Scientist: The target is Mediator of RNA polymerase II transcription subunit 21 from Zymoseptoria tritici: MDITDAPRTPPEADEREQYSQCVALIGERMFDDAVLLLRNLVAELEGRDRNAIPSKEFMLQEIGALRLLVHGLEGLGRDEEARRKEEEVEMKQLQLELMG

The starting nanobody, numbered sequentially along its chain, is: QVQLQESGGGLVQAGGSLRLSCAASGGTGRIGPMAWFRQAPGKAREFAAGISSGGRYIDYEDSVKGRFTISRDNAKNTMYLQMNSLKPEDTAVYYCAAQTIEEDDDGTPYLGPVYWGKGTQVTVSS

Predicted complex (target, then binder):
């Protein structure tokens, strides 16, 4: 079995790189590209939470990605969708504040 | 200061139903996201259900999905938890939590303090 094609970074490091890419896309006002990538990143992070005991670190990563998604949606003028995601952030932020 | 008052707890047979209410009063900011937590004997307090400020986002802990329904009436600053098909493992003190939405000097909203109610006992007998 040849493992030369194995990922160079662990999944968490890859997610940080994806986040940084999305920040750059938002800064360049490439909102369509950012939203597409951010939906995938959020889905990936939500799947990780389901498969592990939730932690403050995992929730912070998810909240950060969701906040960036809100910015992207606002940049596209998709205000109702942005508002729905903003309310999702509200709930996750409350849960984070209440974790011991 | 915001005060949260839970009501509707009590003793019910397995398979029964209860409806909890949490009324918020006082304070100068508006009530943002709200949630129910529960604490069973000998266990840590756990999230049960939550609802965003506008009601657009609702979340449930897996063990209550399909049996509990959270809602809110913002005109009354009150959150509800309809609990159906109750099981003995639902026995707990149920706590209301709410986070205010405050405004800075420029009128920009931000999430303020979290407040807790005193809790209401729910006991489900077999």
């Amino acid at each position: 079995m040849d493992i030369t094609d194995a990922p160079r970074t662990p999944p968490e490091a890859d997610e940080r790189e994806q986040y940084s890419q999305c920040v750059a896309l938002i800064g360049e006002r490439m909102f369509d590209d950012a939203v597409l990538l951010l939906r995938n990143l959020v889905a990936e992070l939500e799947g990780r939470d389901r498969n592990a005991i939730p932690s403050k670190e995992f929730m912070l990563q998810e909240i950060g990605a969701l906040r960036l998604l809100v910015h992207g949606l606002e940049g596209l003028g998709r205000d109702e969708e942005a508002r729905r995601k903003e309310e999702e952030v509200e709930m996750k932020q409350l849960q984070l504040e209440l974790m011991g | 200061q915001v005060q949260l008052q839970e009501s509707g707890g009590g003793l019910v047979q397995a398979g029964g139903s209860l409806r909890l209410s949490c009324a918020a009063s006082g304070g100068t900011g508006r009530i943002g996201p709200m949630a129910w937590f529960r604490q069973a004997p000998g266990k840590a307090r756990e999230f049960a259900a939550g609802i965003s400020s506008g009601g657009r986002y609702i979340d449930y802990e897996d063990s209550v999905k399909g049996r509990f329904t959270i809602s809110r009436d913002n005109a009354k600053n009150t959150m509800y938890l309809q609990m159906n098909s109750l099981k003995p493992e639902d026995t707990a003190v149920y706590y209301c939590a709410a986070q205010t939405i405050e405004e800075d000097d420029d009128g920009t909203p931000y999430l303020g303090p979290v407040y807790w109610g005193k809790g209401t006992q729910v006991t489900v007998s077999s």

Where does it sit?

Colleague: Mainly along a target helix from Glu80 to Leu98. The binder's CDR2 faces Glu87, Glu90 and Met91, while CDR3 and the framework cover Leu94 and Leu98. All structures and binding changes here are computed, not measured. Each trial is compared with the parent, the best design so far.

Scientist: Binder Ser53 hydrogen-bonds to target Glu90, and Glu103 makes no steady contact. Should Ser53→Thr with Glu103→Arg be considered a gain-of-binding variant?

Colleague: No, it is predicted to lose binding. Thr53 keeps the bonds and Arg103 finds no partner, but binder Leu111 leaves target Gln93. Either change could be responsible.

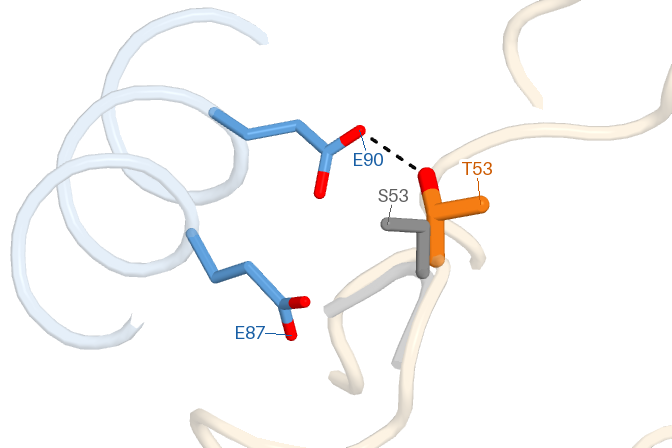
Ser53→Thr near target Glu87 and Glu90, with the old side chain gray, the new orange and target residues blue. Each close-up shows one of several predicted models, with close polar atoms joined by dashes; the text follows the consensus of the predictions, so the two can differ.

Scientist: In CDR3, Leu111 rests on target Gln93, and Val114 on Leu94 and Leu98. Does Leu111→His with Val114→Ala keep, gain or lose binding?

Colleague: It likely gains, and becomes the parent. His111 reaches target Glu90 as well as Gln93, and Ala114 meets Glu97 and Leu98. Binder Ala97 now touches Leu98 and Gln99 bonds to Leu94's backbone, though Asp59 loses its bond to target Gln95. Perhaps the loop settles closer, but neither change can take sole credit.

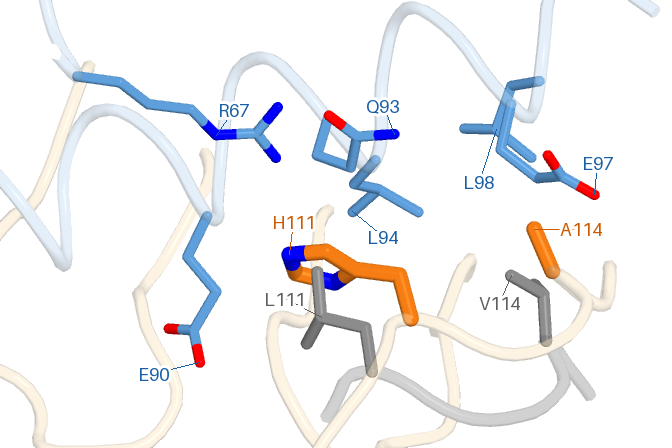
Leu111→His and Val114→Ala with target Glu90, Gln93, Leu94, Glu97 and Leu98.

Scientist: Pro33, in CDR1, lies against target Glu90, Met91 and Leu94, and Ser53 bonds to Glu90. Do Pro33→Arg and Ser53→Gly do anything to binding?

Colleague: Yes, they weaken predicted binding greatly, leaving no reliable pose. Arginine may crowd the helix, while glycine removes a hydrogen-bonding hydroxyl.

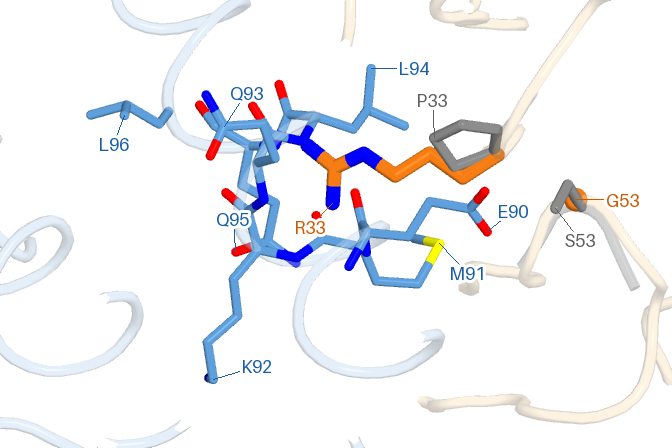
Pro33→Arg and Ser53→Gly overlaid on the parent's pose, near target Glu90, Met91 and Leu94.

Scientist: Would Pro33→Ala, against those same three residues, make the binder better?

Colleague: Probably not; it looks unchanged, so proline stays. Alanine touches all three, and binder Phe47 picks up target Met91. The ring itself seems dispensable.

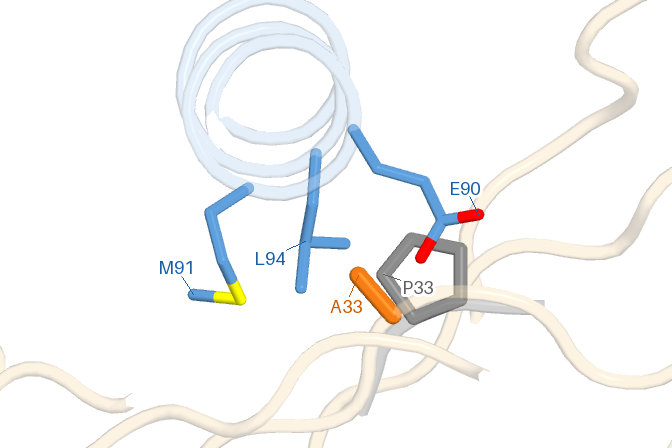
Pro33→Ala with target Glu90, Met91 and Leu94.

Scientist: Would Pro33→Met, in that spot, hurt how the binder sticks?

Colleague: Yes, it's predicted to hurt badly, and no dependable placement emerges. Methionine is hydrophobic like target Met91 and Leu94, so size is the likelier problem.

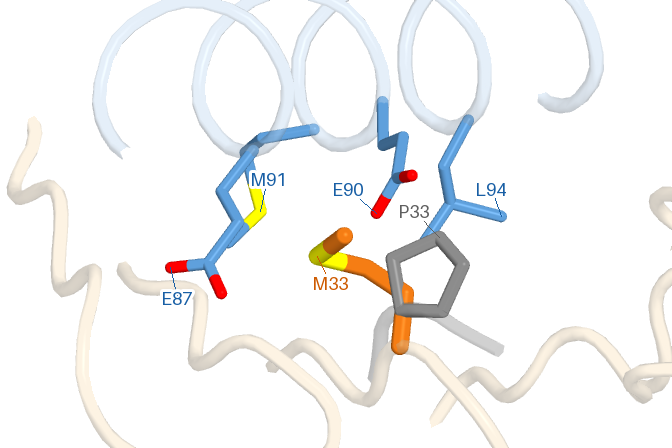
Pro33→Met with target Glu87, Glu90, Met91 and Leu94.

Scientist: Gly50, in CDR2, only grazes target Met91. Is Gly50→Leu a gain-of-binding variant?

Colleague: No, the predicted loss is large, and the pose becomes uncertain. There may be no room for leucine beside Met91.

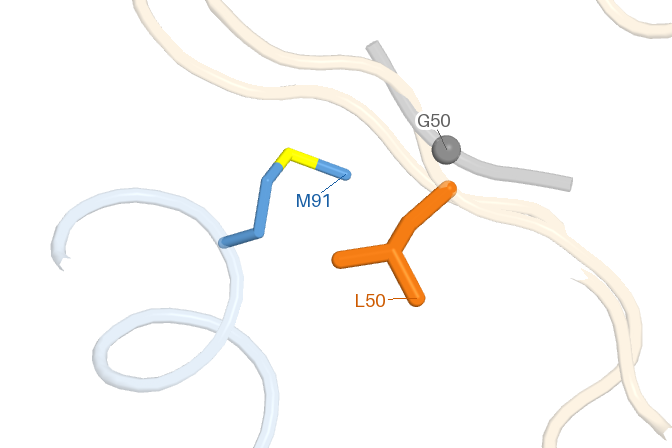
Gly50→Leu with target Met91.

Scientist: Ser52 touches and hydrogen-bonds to target Glu87, and Pro33 meets Glu90, Met91 and Leu94. What is expected of Pro33→Leu with Ser52→Thr?

Colleague: It is likely to lose much of its binding. Both new residues keep those contacts, and binder Phe47 and Tyr57 add some, but Ser53's bonds to target Glu90 and Gly54's to Glu87 disappear. Extra bulk at either position may displace CDR2.

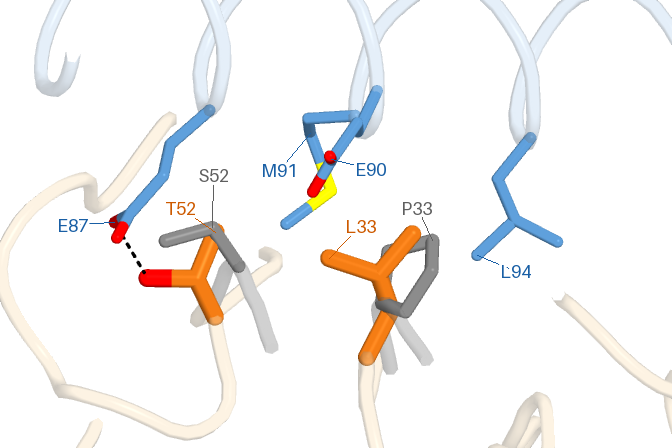
Pro33→Leu and Ser52→Thr with target Glu87, Glu90, Met91 and Leu94.

Scientist: Gln99 touches target Leu94 and bonds to its backbone, while His111 contacts Glu90 and Gln93. Do Gln99→Leu and His111→Pro affect binding at all?

Colleague: Not really; the prediction is neutral, and the parent stays. Leu99 gives up the bond but spans target Gln93, Leu94 and Glu97, while Pro111 keeps only Gln93. Broader packing may offset the losses.

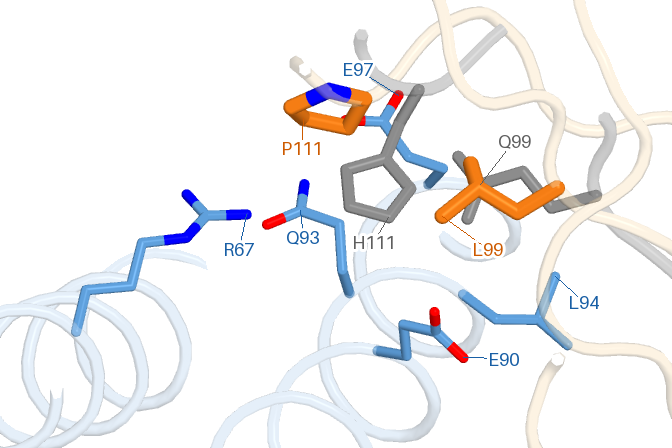
Gln99→Leu and His111→Pro with target Glu90, Gln93, Leu94 and Glu97.

Scientist: Tyr57 lies across target Glu87, Glu88 and Met91. Would Tyr57→Leu improve the binder?

Colleague: Probably not; it looks worse. Leucine touches the same residues, but binder Gly54 and Gly55 lose their backbone bonds to Glu87. The broad, flat ring may help position the loop.

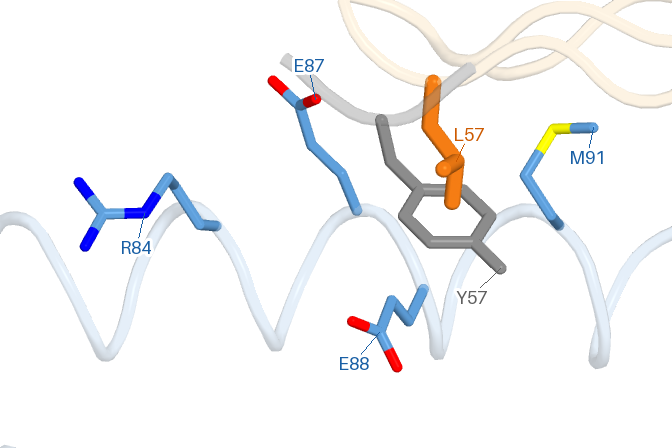
Tyr57→Leu with target Arg84, Glu87, Glu88 and Met91.

Scientist: Would Ser52→Lys, replacing the hydroxyl bonded to target Glu87, hurt?

Colleague: Yes, severely in the prediction, with no convincing pose. Lysine's charge complements glutamate, but its length probably doesn't fit here.

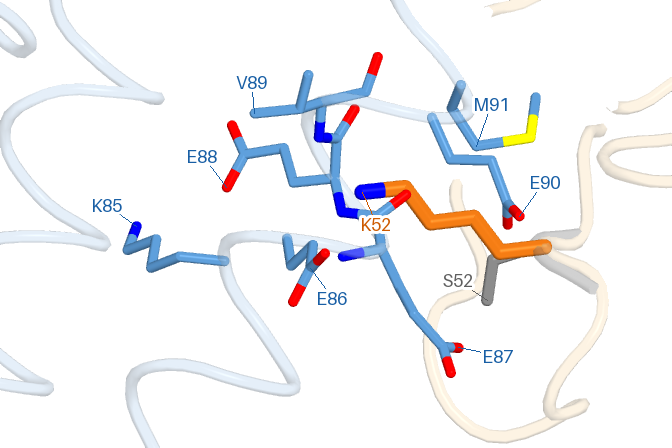
Ser52→Lys overlaid on the parent's pose, near target Glu87, Glu90 and Met91.

Scientist: Pro113 just brushes target Glu97. Does Pro113→Ser count as a gain?

Colleague: No, predicted binding is neutral, so proline stays. Serine's contact is equally faint, suggesting this position contributes little.

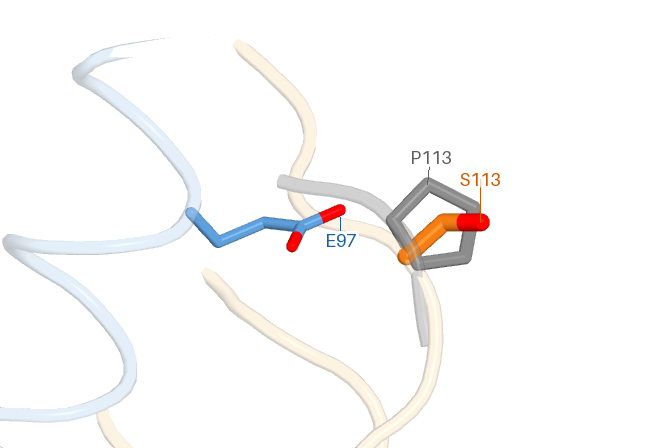
Pro113→Ser with target Glu97.

Scientist: Arg56 forms salt bridges with target Glu80 and Glu87, lies against Arg83 and Arg84, and bonds to Glu87 through its backbone. Ser52 also bonds to Glu87. Should Ser52→Asn with Arg56→Lys keep, gain or lose binding?

Colleague: It likely loses heavily, and the model can't place it confidently. Asparagine may be too large, or lysine may bridge two glutamates less well than arginine's broad guanidinium group.

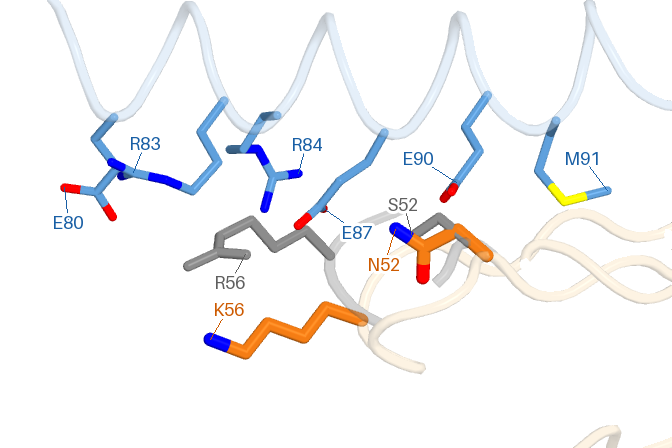
Ser52→Asn and Arg56→Lys with target Glu80, Arg83, Arg84 and Glu87.

Scientist: Gly55 bonds to target Glu87 through its backbone. Does Gly55→Leu do anything?

Colleague: Yes, it strengthens predicted binding and gives the new parent. The backbone bond remains, and binder Phe47 now touches target Gln95. Leucine's side chain makes no contact of its own, so the cause is unclear; it may steady the loop.

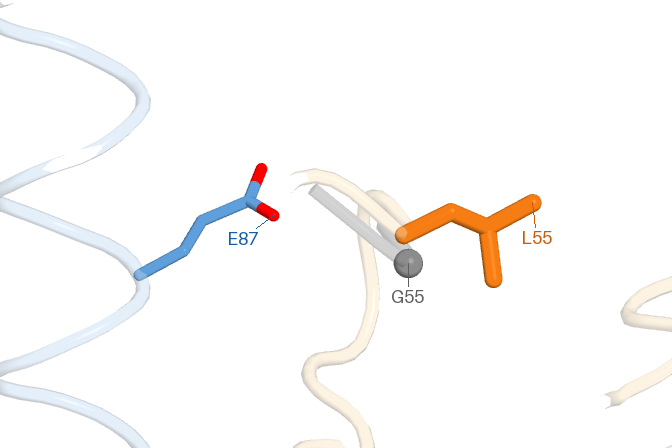
Gly55→Leu with target Glu87.

Scientist: Gly54's backbone also bonds to target Glu87, and Tyr57 covers Glu87, Glu88 and Met91. Would Gly54→Ala with Tyr57→His make the binder better?

Colleague: Probably not; it looks worse. Both retain their contacts, which leaves the drop unexplained. The turn may prefer glycine, or the smaller ring may cover the helix less well.

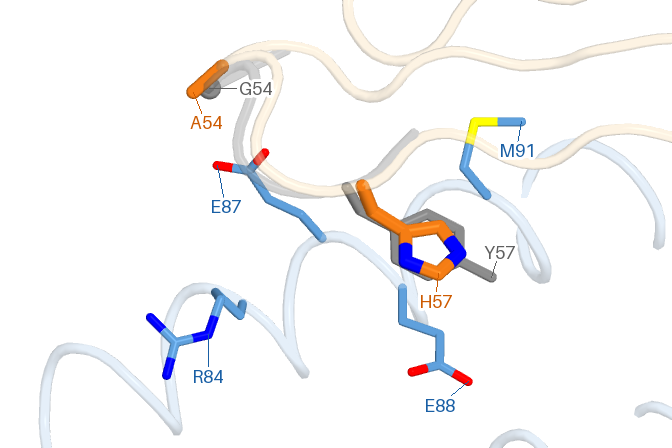
Gly54→Ala and Tyr57→His with target Glu87, Glu88 and Met91.

Scientist: Gly50 sits near target Met91, and Arg56 bridges Glu80 and Glu87. Would Gly50→Arg with Arg56→Ile hurt?

Colleague: Yes, it's predicted to hurt greatly, with no trustworthy pose. Isoleucine cannot form salt bridges, and arginine puts bulk where leucine already fares badly. Either might suffice.

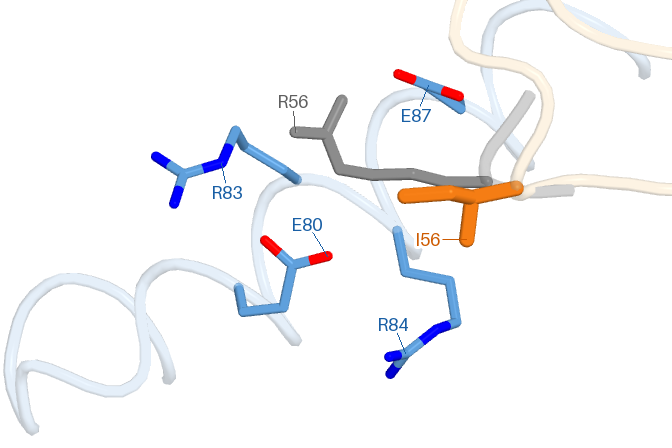
Arg56→Ile overlaid on the parent's pose, near target Glu80, Arg83, Arg84 and Glu87.

Scientist: Is Ser52→Ile, at the hydrogen bond to target Glu87, a gain-of-binding variant?

Colleague: No, it shows a large predicted loss. Isoleucine touches target Glu87, Glu90 and Met91, but serine's bond is gone, as are those from binder Ser53 and Gly54. The wider contact seems to come at the expense of the polar network.

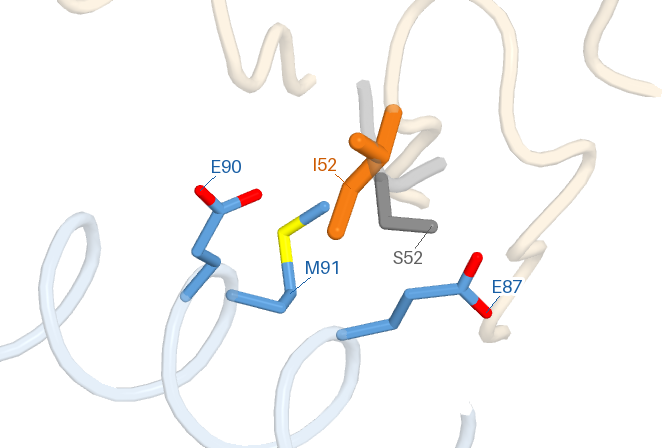
Ser52→Ile with target Glu87, Glu90 and Met91.

Scientist: Leu55 holds target Glu87 through its backbone. How is Leu55→Gln expected to fare?

Colleague: It is likely to keep binding, and leucine stays. Glutamine makes the same bond, so the advantage over glycine probably doesn't depend on hydrophobicity.

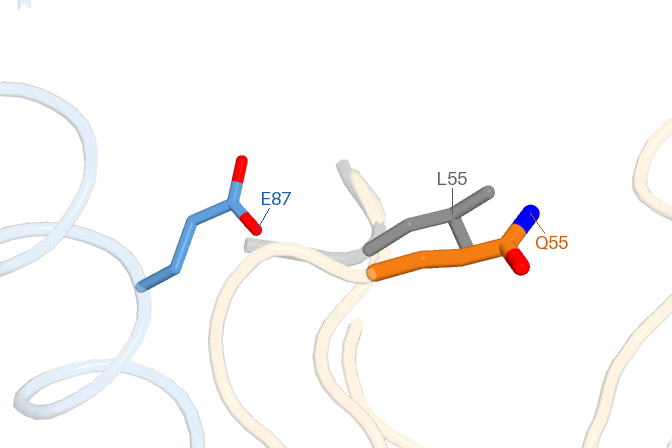
Leu55→Gln with target Glu87.

Scientist: Does Gly50→Ala, at that faint contact with target Met91, change binding?

Colleague: Yes, it is predicted to weaken it, though less than leucine does. Alanine still only grazes Met91, but its neighbours' contacts shift. Some are gained, while binder Pro33 loses target Met91, Phe47 loses Gln95 and Arg56 loses Arg83. Even a methyl group may nudge the helix.

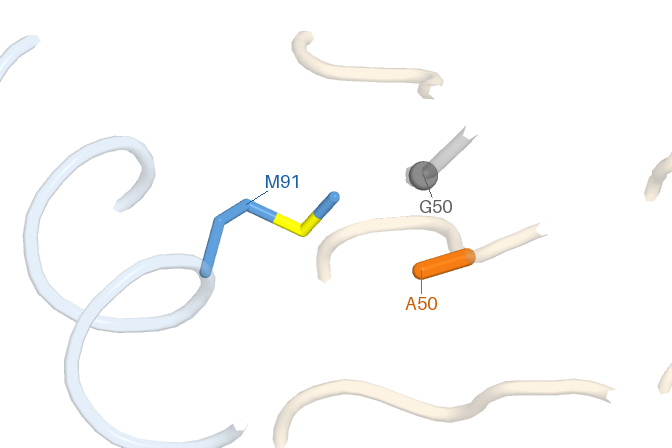
Gly50→Ala with target Met91.

Scientist: Would Pro33→Leu by itself, against target Glu90, Met91 and Leu94, improve the binder?

Colleague: Probably not; it looks far worse, with no well-defined pose. This fits a tight space that accepts only small residues. It also means Ser52→Thr needn't be the cause of the earlier pair's decline.

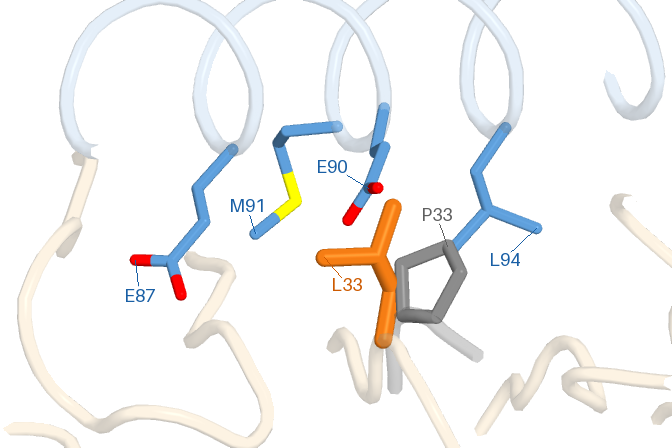
Pro33→Leu with target Glu87, Glu90, Met91 and Leu94.

Scientist: Which design comes out best?

Colleague: The one carrying Leu111→His, Val114→Ala and Gly55→Leu. It is predicted to bind far better than the start, with moderate confidence in the interface. Its sequence is: QVQLQESGGGLVQAGGSLRLSCAASGGTGRIGPMAWFRQAPGKAREFAAGISSGLRYIDYEDSVKGRFTISRDNAKNTMYLQMNSLKPEDTAVYYCAAQTIEEDDDGTPYHGPAYWGKGTQVTVSS

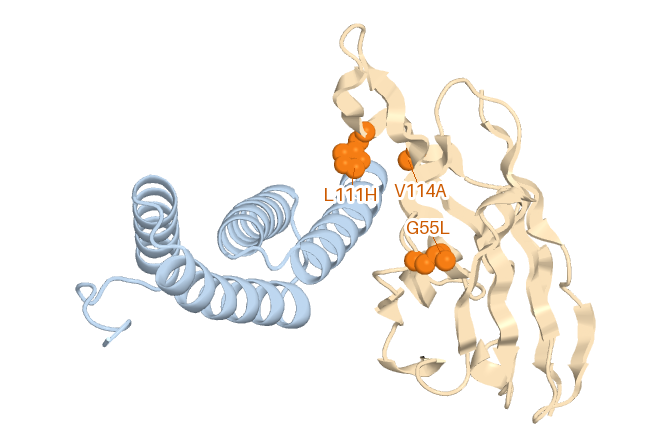
The final complex, with the target pale blue, the binder pale orange and side chains that differ from the start as orange spheres.

Scientist: So what does this target want from a binder?

Colleague: The predictions favor a CDR2 that grips target Glu87 and Glu90, using small hydroxyl side chains at binder positions 52 and 53 and backbone bonds from 54 to 56. Arg56 adds salt bridges to Glu80 and Glu87, although it is never changed alone, and Tyr57 lays an aromatic ring over Met91. Position 55 does better with leucine or glutamine than glycine.

Further along, target Leu94 and Leu98 are covered by binder Phe37, Trp116 and CDR3, where His111 and Ala114 are favored as a pair. Positions 99, 111 and 113 appear to allow some variation.

Above all, the predictions favor leaving room around target Met91, with proline or alanine at binder position 33 and glycine at 50. Avoid bulk at 33, 50 and 52, even when its charge or hydrophobicity seems to match the target.